The surface of the plasmid stabilization protein covered by this nanobody was mostly loops, with a hydrophobic patch bordered by acidic and polar side chains. All structures and outcomes here were computed predictions, and none was measured in a laboratory.

Target sequence: MFKIFWLESAVDDLARLKAFLEKASPKAASIAAKLIKNATNKLQEFPLIGQDVEGLEDFYDIFIEFGASGYHLRYRVFNQKIYIIHIKHARELSFK

Starting nanobody: EVQVVESGGGLVQPGGSLRLSCAASGFTGSGSISSMAWYRQAPGNQHERVAIILSGGSTYYPDSVKGRFTISRDNAKNTGYLQMNSLKSEDTAVYYCARRLTNREEGSTNYYWGQGTQVTVSS

Computed backbone of the complex, before any changes:
Amino acid sequence: MFKIFWLESAVDDLARLKAFLEKASPKAASIAAKLIKNATNKLQEFPLIGQDVEGLEDFYDIFIEFGASGYHLRYRVFNQKIYIIHIKHARELSFK
Amino acid sequence: EVQVVESGGGLVQPGGSLRLSCAASGFTGSGSISSMAWYRQAPGNQHERVAIILSGGSTYYPDSVKGRFTISRDNAKNTGYLQMNSLKSEDTAVYYCARRLTNREEGSTNYYWGQGTQVTVSS
């Protein structure tokens, strides 16, 4: 299976997204974090399920449903490794 | 409509060989295969990825098939392949090809796989 690596940017994104949800519901924040981590684990088996990122070879985006919306997660596949790059809520304008 | 069709499965004896093919139709690209993977599933088991080829051409295999299976692509024919040598009874499964293809009507690239092709290795 391809090994997963979280870039510092993705770790920071997850922390930001959890903190936002915790203001309203710590339970929702925990559930969202688990859904995101479970989605990344599935990429070890199915690394090619994401949508292409225009102009970037072997970078992909997936959507992770949560409630009425969800999260976009960007990853890269390289040399038997999966790099988690960025995560954003669907209502955010762009990845940082 | 985009379709992926696997073929080339069948019944072989242990030690035999098969070559699986992965054709696609209904897409808008030039016939290029950017990346592709082969999966297998035996009854009662989870899917196992047995080969992957990335956009730059690098290939990877799990230890269970490394040295016996070879993934390849022929972009002129818009067809991918899995060469399976030295087959064992443990290789008995339905084999699926999974490919990323662009749908002309939607303008989006999606991940497709077909109905699979049965490989049976039995003495």

Numbering runs sequentially along each chain, not by an antibody scheme. Initially, the binder's framework and CDR2 covered target Phe2, Phe46 and Leu48. CDR2 also reached target Glu57 and Asp58, while CDR3 lay along target Leu48 to Asp52. Each variant was made from the working design, the best nanobody so far.

Isoleucine in place of Thr102 in CDR3 made the modelled interaction much weaker. The threonine had no consistent partner and the variant could not be placed reliably, so contacts did not explain the loss.

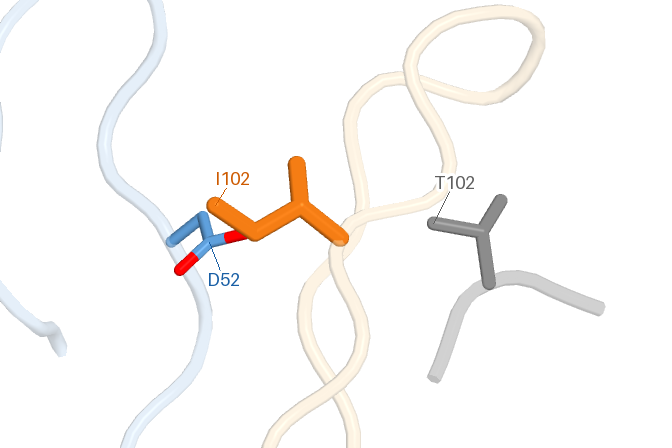
Isoleucine (orange) in place of Thr102 (gray), overlaid on the earlier pose, with target Asp52 in blue. Throughout, dashed lines are the polar contacts of just the one model drawn; the discussion ignores those that don't recur across predictions.

Phenylalanine in place of Tyr111 in CDR3 weakened the predicted interaction. The tyrosine had rested against target Leu48 and Ile49. Only its hydroxyl was removed, but the resulting pose was too uncertain to show why that mattered.

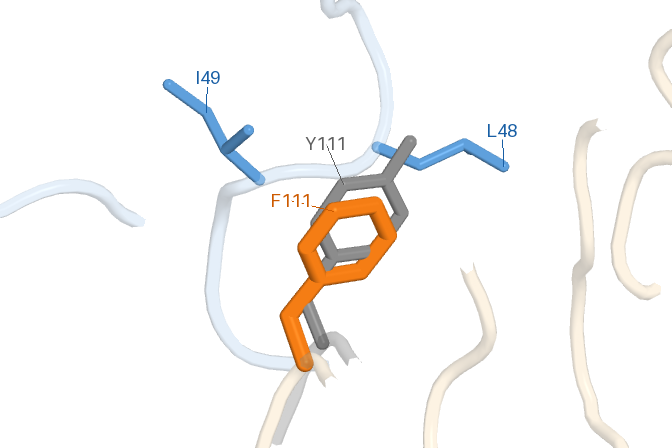
Phenylalanine in place of Tyr111, with target Leu48 and Ile49.

With serine in place of Gly56 in CDR2, the modelled interaction became far weaker. The glycine backbone had hydrogen-bonded to target Glu57. A side chain may have disturbed the loop as it then sat, though no dependable pose emerged.

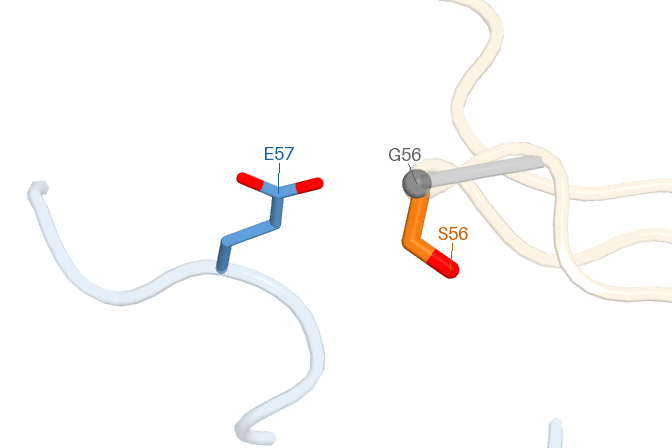
Serine in place of Gly56, overlaid on the earlier pose, with target Glu57.

Glutamine in place of the binder's Tyr60, in CDR2, greatly weakened the computed interaction. The ring had lain against target Phe2, Asn79 and Gln80. The new arrangement was uncertain, but a flexible amide plausibly could not replace that broad surface.

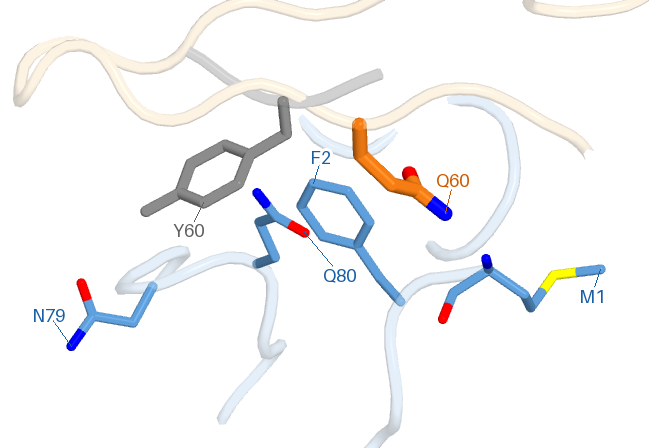
Glutamine in place of binder Tyr60, with target Phe2, Asn79 and Gln80.

Asparagine in place of binder Tyr60, lysine in place of Arg100 and alanine in place of Glu105 together weakened the modelled interaction. The edits removed the ring beside target Phe2 and changed the residue salt-bridged to target Asp52; Glu105 had no regular partner. Without a reliable pose, the cause stayed open.

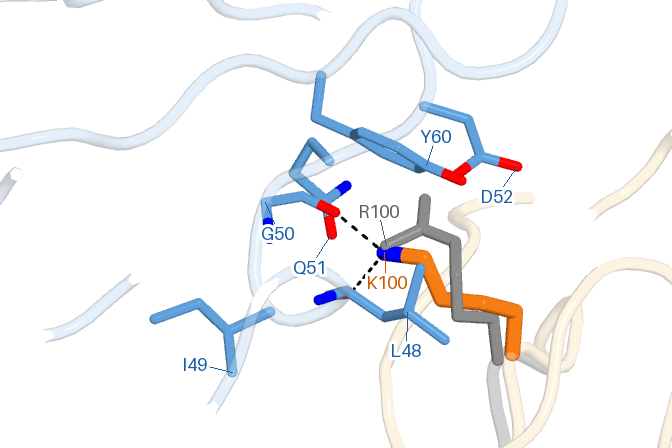
Lysine in place of Arg100, with target Leu48, Gly50 and Asp52.

Glycine in place of Ser35 in CDR1 and serine in place of Thr109 in CDR3 strengthened the modelled interaction, and this variant became the working design. Position 35 now only grazed target Leu48, and position 109 left target Asp52 to brush Gln51. Elsewhere, binder Ser34 gained a hydrogen bond to target Asp52, and CDR2 lost contact with Glu57 while adding packing against Asp58. The smaller residues may have let the nanobody resettle, though neither could be credited alone.

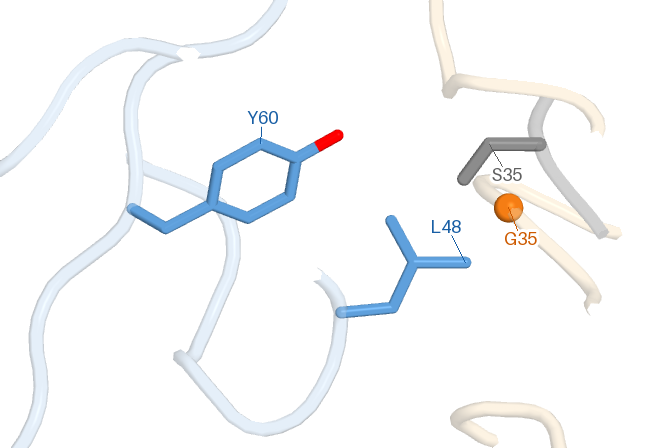
Glycine in place of Ser35, with target Leu48 and Tyr60.

Tryptophan in place of Ala37 in CDR1 left the predicted interaction much weaker. The alanine had just reached target Leu48. No trustworthy pose resulted, perhaps because the large ring had no room.

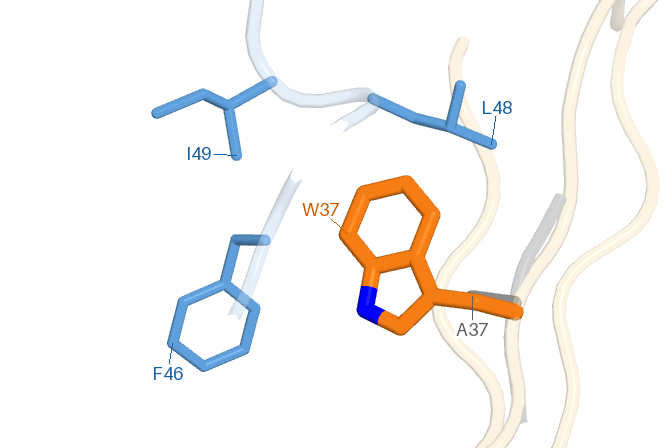
Tryptophan in place of Ala37, with target Phe46, Leu48 and Ile49.

Serine in place of Gly56, tried on the current working design, strengthened the modelled interaction and was kept. The glycine backbone had by now bonded to target Asp58. Serine preserved that bond, added one from its hydroxyl and touched target Glu57, although binder Ser55 lost its bond to the Asp58 backbone. The earlier shift in CDR2 contacts probably explained why a once harmful edit now helped.

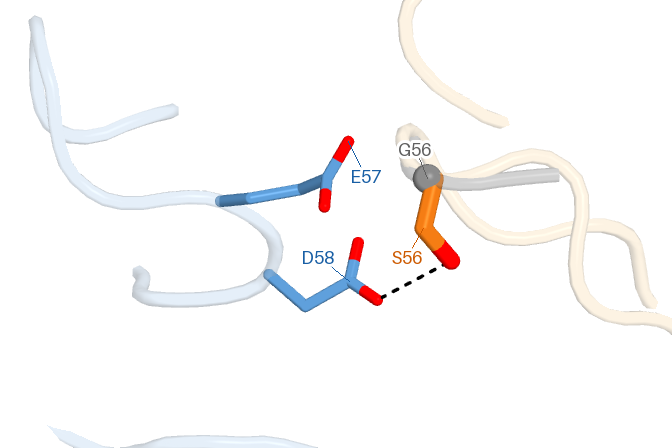
Serine in place of Gly56, with target Glu57 and Asp58.

Alanine in place of Ser55, lysine in place of Arg100 and leucine in place of Tyr111 gave a stronger predicted interaction, and all were carried forward. Ala55 kept a backbone bond to target Asp58 but gave up the serine's bond to target Tyr60. Lys100 formed a salt bridge with target Asp52, which the arginine had by then lost, and bonded to the Leu48 and Gly50 backbone. Leu111 still covered target Leu48 and Ile49, while binder Ser109 gained bonds to Gln51 and Asp52. Lysine's compact charged tip may have suited this spot, but no edit was isolated.

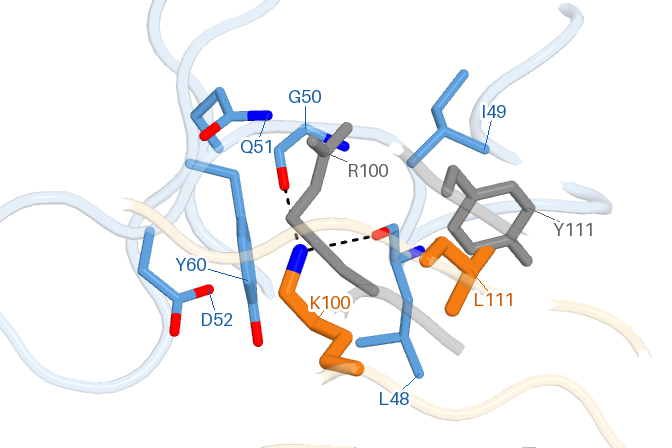
Lysine in place of Arg100 and leucine in place of Tyr111, with target Leu48 through Asp52.

Serine in place of Gly35, aspartate in place of Ser56 and asparagine in place of binder Tyr60 sharply weakened the modelled interaction. Ser35 leaned on target Leu48 again, but Asp56 lost the bonds to target Asp58, plausibly through repulsion between like charges. Asn60 bonded to target Gln80 and lost Asn79.

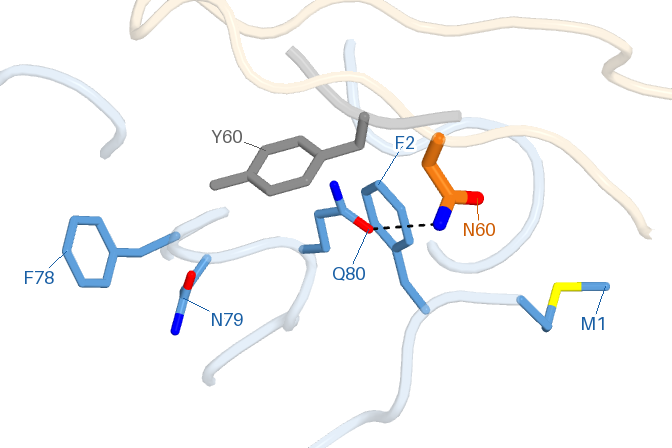
Asparagine in place of binder Tyr60, with target Phe2, Asn79 and Gln80.

Phenylalanine in place of Ser34 and isoleucine in place of Ser109 left the computed interaction about the same, and neither was kept. The serines' hydrogen bonds to target Asp52 disappeared, though Ile109 still lay against it and held the backbone bond to target Gln51. Those hydroxyls therefore seemed dispensable.

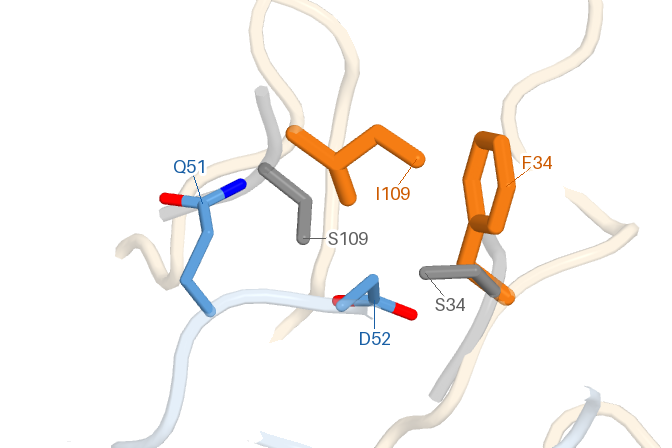
Phenylalanine in place of Ser34 and isoleucine in place of Ser109, with target Gln51 and Asp52.

With leucine in place of Ala37, asparagine in place of Tyr61 and leucine in place of Ser109, the modelled interaction was far weaker. Leu37 pressed more closely on target Leu48, Leu109 lost the bonds to target Gln51 and Asp52, and position 61 had no lasting contact either way. Binder Lys100 and Leu111 also lost packing, which suggested crowding near Leu48.

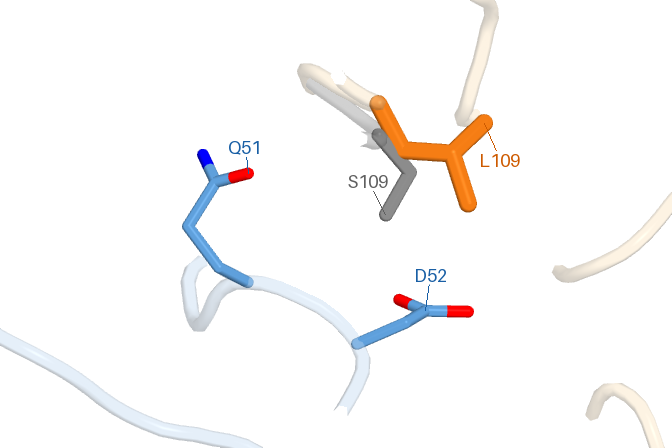
Leucine in place of Ser109, with target Gln51 and Asp52.

Tyrosine in place of Lys100 and histidine in place of Asn110 weakened the predicted interaction greatly. Tyrosine could not reproduce the salt bridge to target Asp52, and Asn110 had bonded to target Gln51. The variant had no clear placement, and either edit could have been responsible.

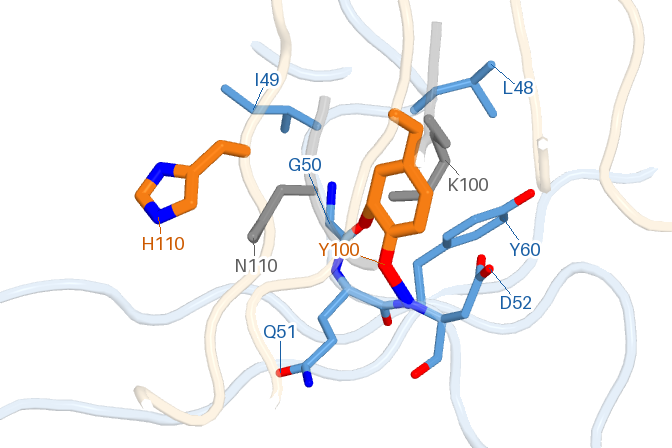
Tyrosine in place of Lys100 and histidine in place of Asn110, with target Leu48 through Asp52.

Isoleucine in place of Thr102, now in a different background, left the modelled interaction essentially unchanged and was not retained. Unlike the threonine, it rested against target Asp52, but a hydrocarbon beside a carboxylate probably offered little.

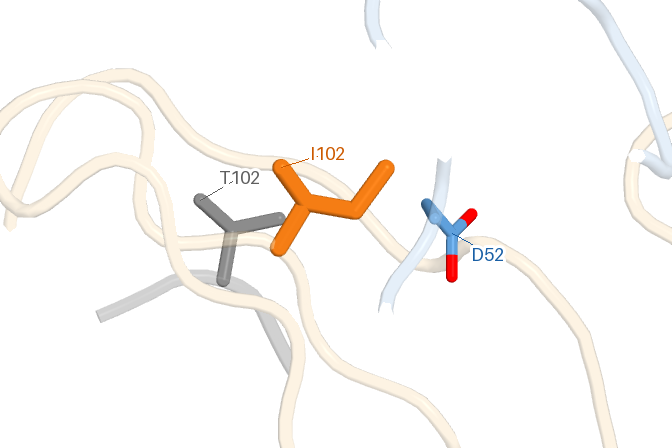
Isoleucine in place of Thr102, with target Asp52.

Proline in place of Gly29 in CDR1 and asparagine in place of binder Tyr60 made the computed interaction weaker. Position 29 had no stable contact before or after. Asn60 again traded target Asn79 for a bond to Gln80, possibly a poor exchange, although proline could also have altered its own loop.

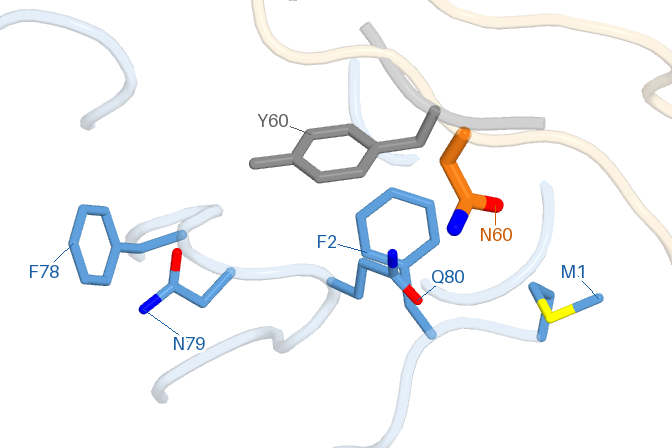
Asparagine in place of binder Tyr60, with target Phe2, Asn79 and Gln80.

Asparagine in place of Leu54 and glutamine in place of Lys100 produced a much weaker modelled interaction. The leucine had lain against target Asp58 and Val77, and the lysine had paired with Asp52. Neutral amides presumably replaced neither the nonpolar surface nor the charge, though the pose was unresolved.

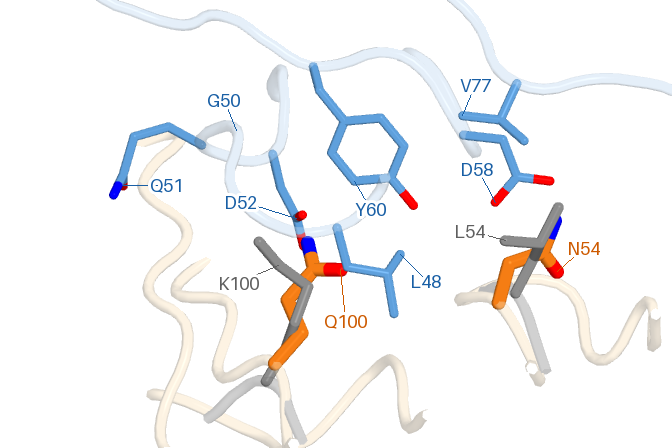
Asparagine in place of Leu54 and glutamine in place of Lys100, overlaid on the earlier pose, with target Asp52, Asp58 and Val77.

Threonine in place of Ser56 and phenylalanine in place of Leu111 made the predicted interaction far weaker. Thr56 kept the side-chain bond to target Asp58 but lost the backbone one. Phe111 still covered target Leu48 and Ile49, yet binder Ile52, Lys100 and Ser109 all lost contacts, as though added bulk had displaced the nanobody.

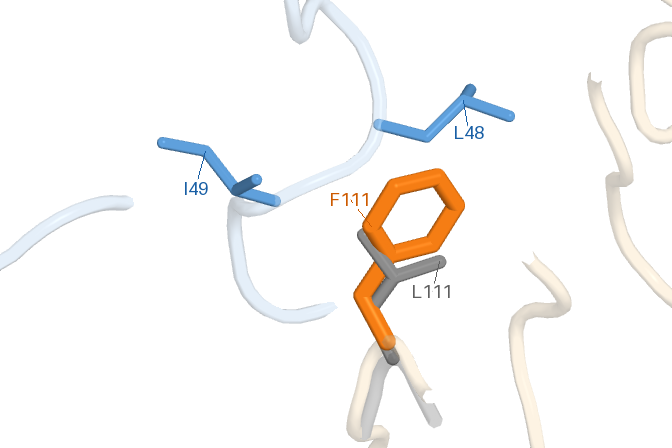
Phenylalanine in place of Leu111, with target Leu48 and Ile49.

Threonine in place of Ser34, asparagine in place of binder Tyr60 and tyrosine in place of Asn110 weakened the modelled interaction. Tyr110 maintained the bond to target Gln51 and added packing there, but Thr34 no longer bonded to target Asp52 and Asn60 lost target Asn79. Their effects could not be separated.

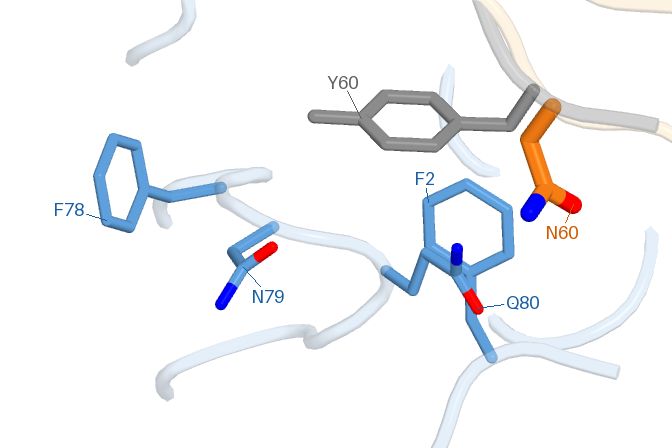
Asparagine in place of binder Tyr60, with target Phe2, Asn79 and Gln80.

With tyrosine in place of Ile52 and histidine in place of Ser109, the computed interaction grew much weaker. The isoleucine had fitted against target Phe2 and Leu48, and the serine had bonded to Gln51 and Asp52. Either ring may have been too large, but no credible pose was available to show it.

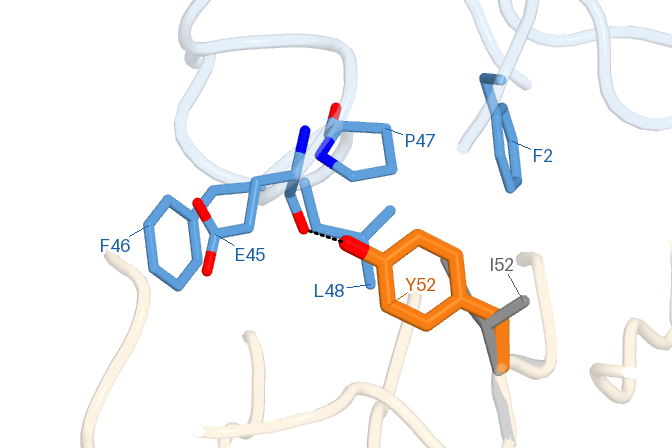
Tyrosine in place of Ile52, with target Phe2, Pro47 and Leu48.

The best design overall carried Gly35, Ala55, Ser56, Lys100, Ser109 and Leu111. Its modelled interaction was far stronger than the starting nanobody's, and its interface was predicted with moderate confidence.

Final nanobody: EVQVVESGGGLVQPGGSLRLSCAASGFTGSGSISGMAWYRQAPGNQHERVAIILASGSTYYPDSVKGRFTISRDNAKNTGYLQMNSLKSEDTAVYYCARKLTNREEGSSNLYWGQGTQVTVSS

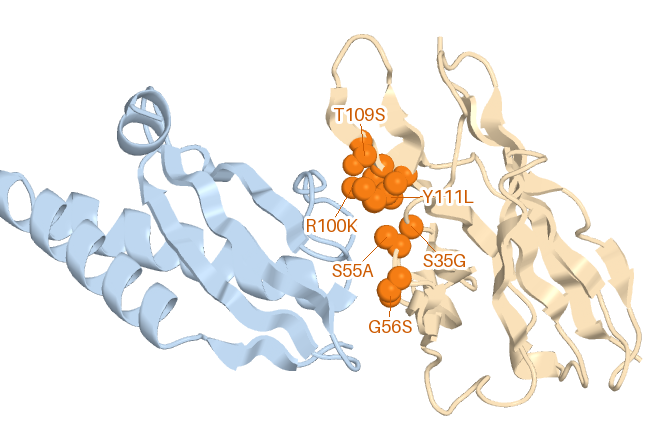
The final complex, with the target pale blue, the binder pale orange and side chains that differ from the start as orange spheres.

The predictions favored close cover of the target's hydrophobic patch: binder Tyr39 and Trp113 on Phe46, Ile52 on Phe2 and Leu48, Leu54 on Val77, and Leu111 on Leu48 and Ile49. Binder Arg49 bonded to the backbone of target Gln44 and Glu45, though it, Tyr39 and Trp113 were never varied. Tyrosine appeared preferable at binder position 60, since every variant replacing it fared worse.

At the acidic rim, the predictions favored a positive side chain at binder position 100 for target Asp52 and, once Gly35 and Ser109 were present, a small hydrogen-bond donor at 56 for target Asp58. Binder positions 34, 102 and 109 tolerated some hydrophobic replacements in the final background, without gain. The predictions argued against bulk at binder position 37 and, less certainly because the edits came in groups, against a ring at 52, phenylalanine at 111, an acidic or branched residue at 56, and a neutral one at 100.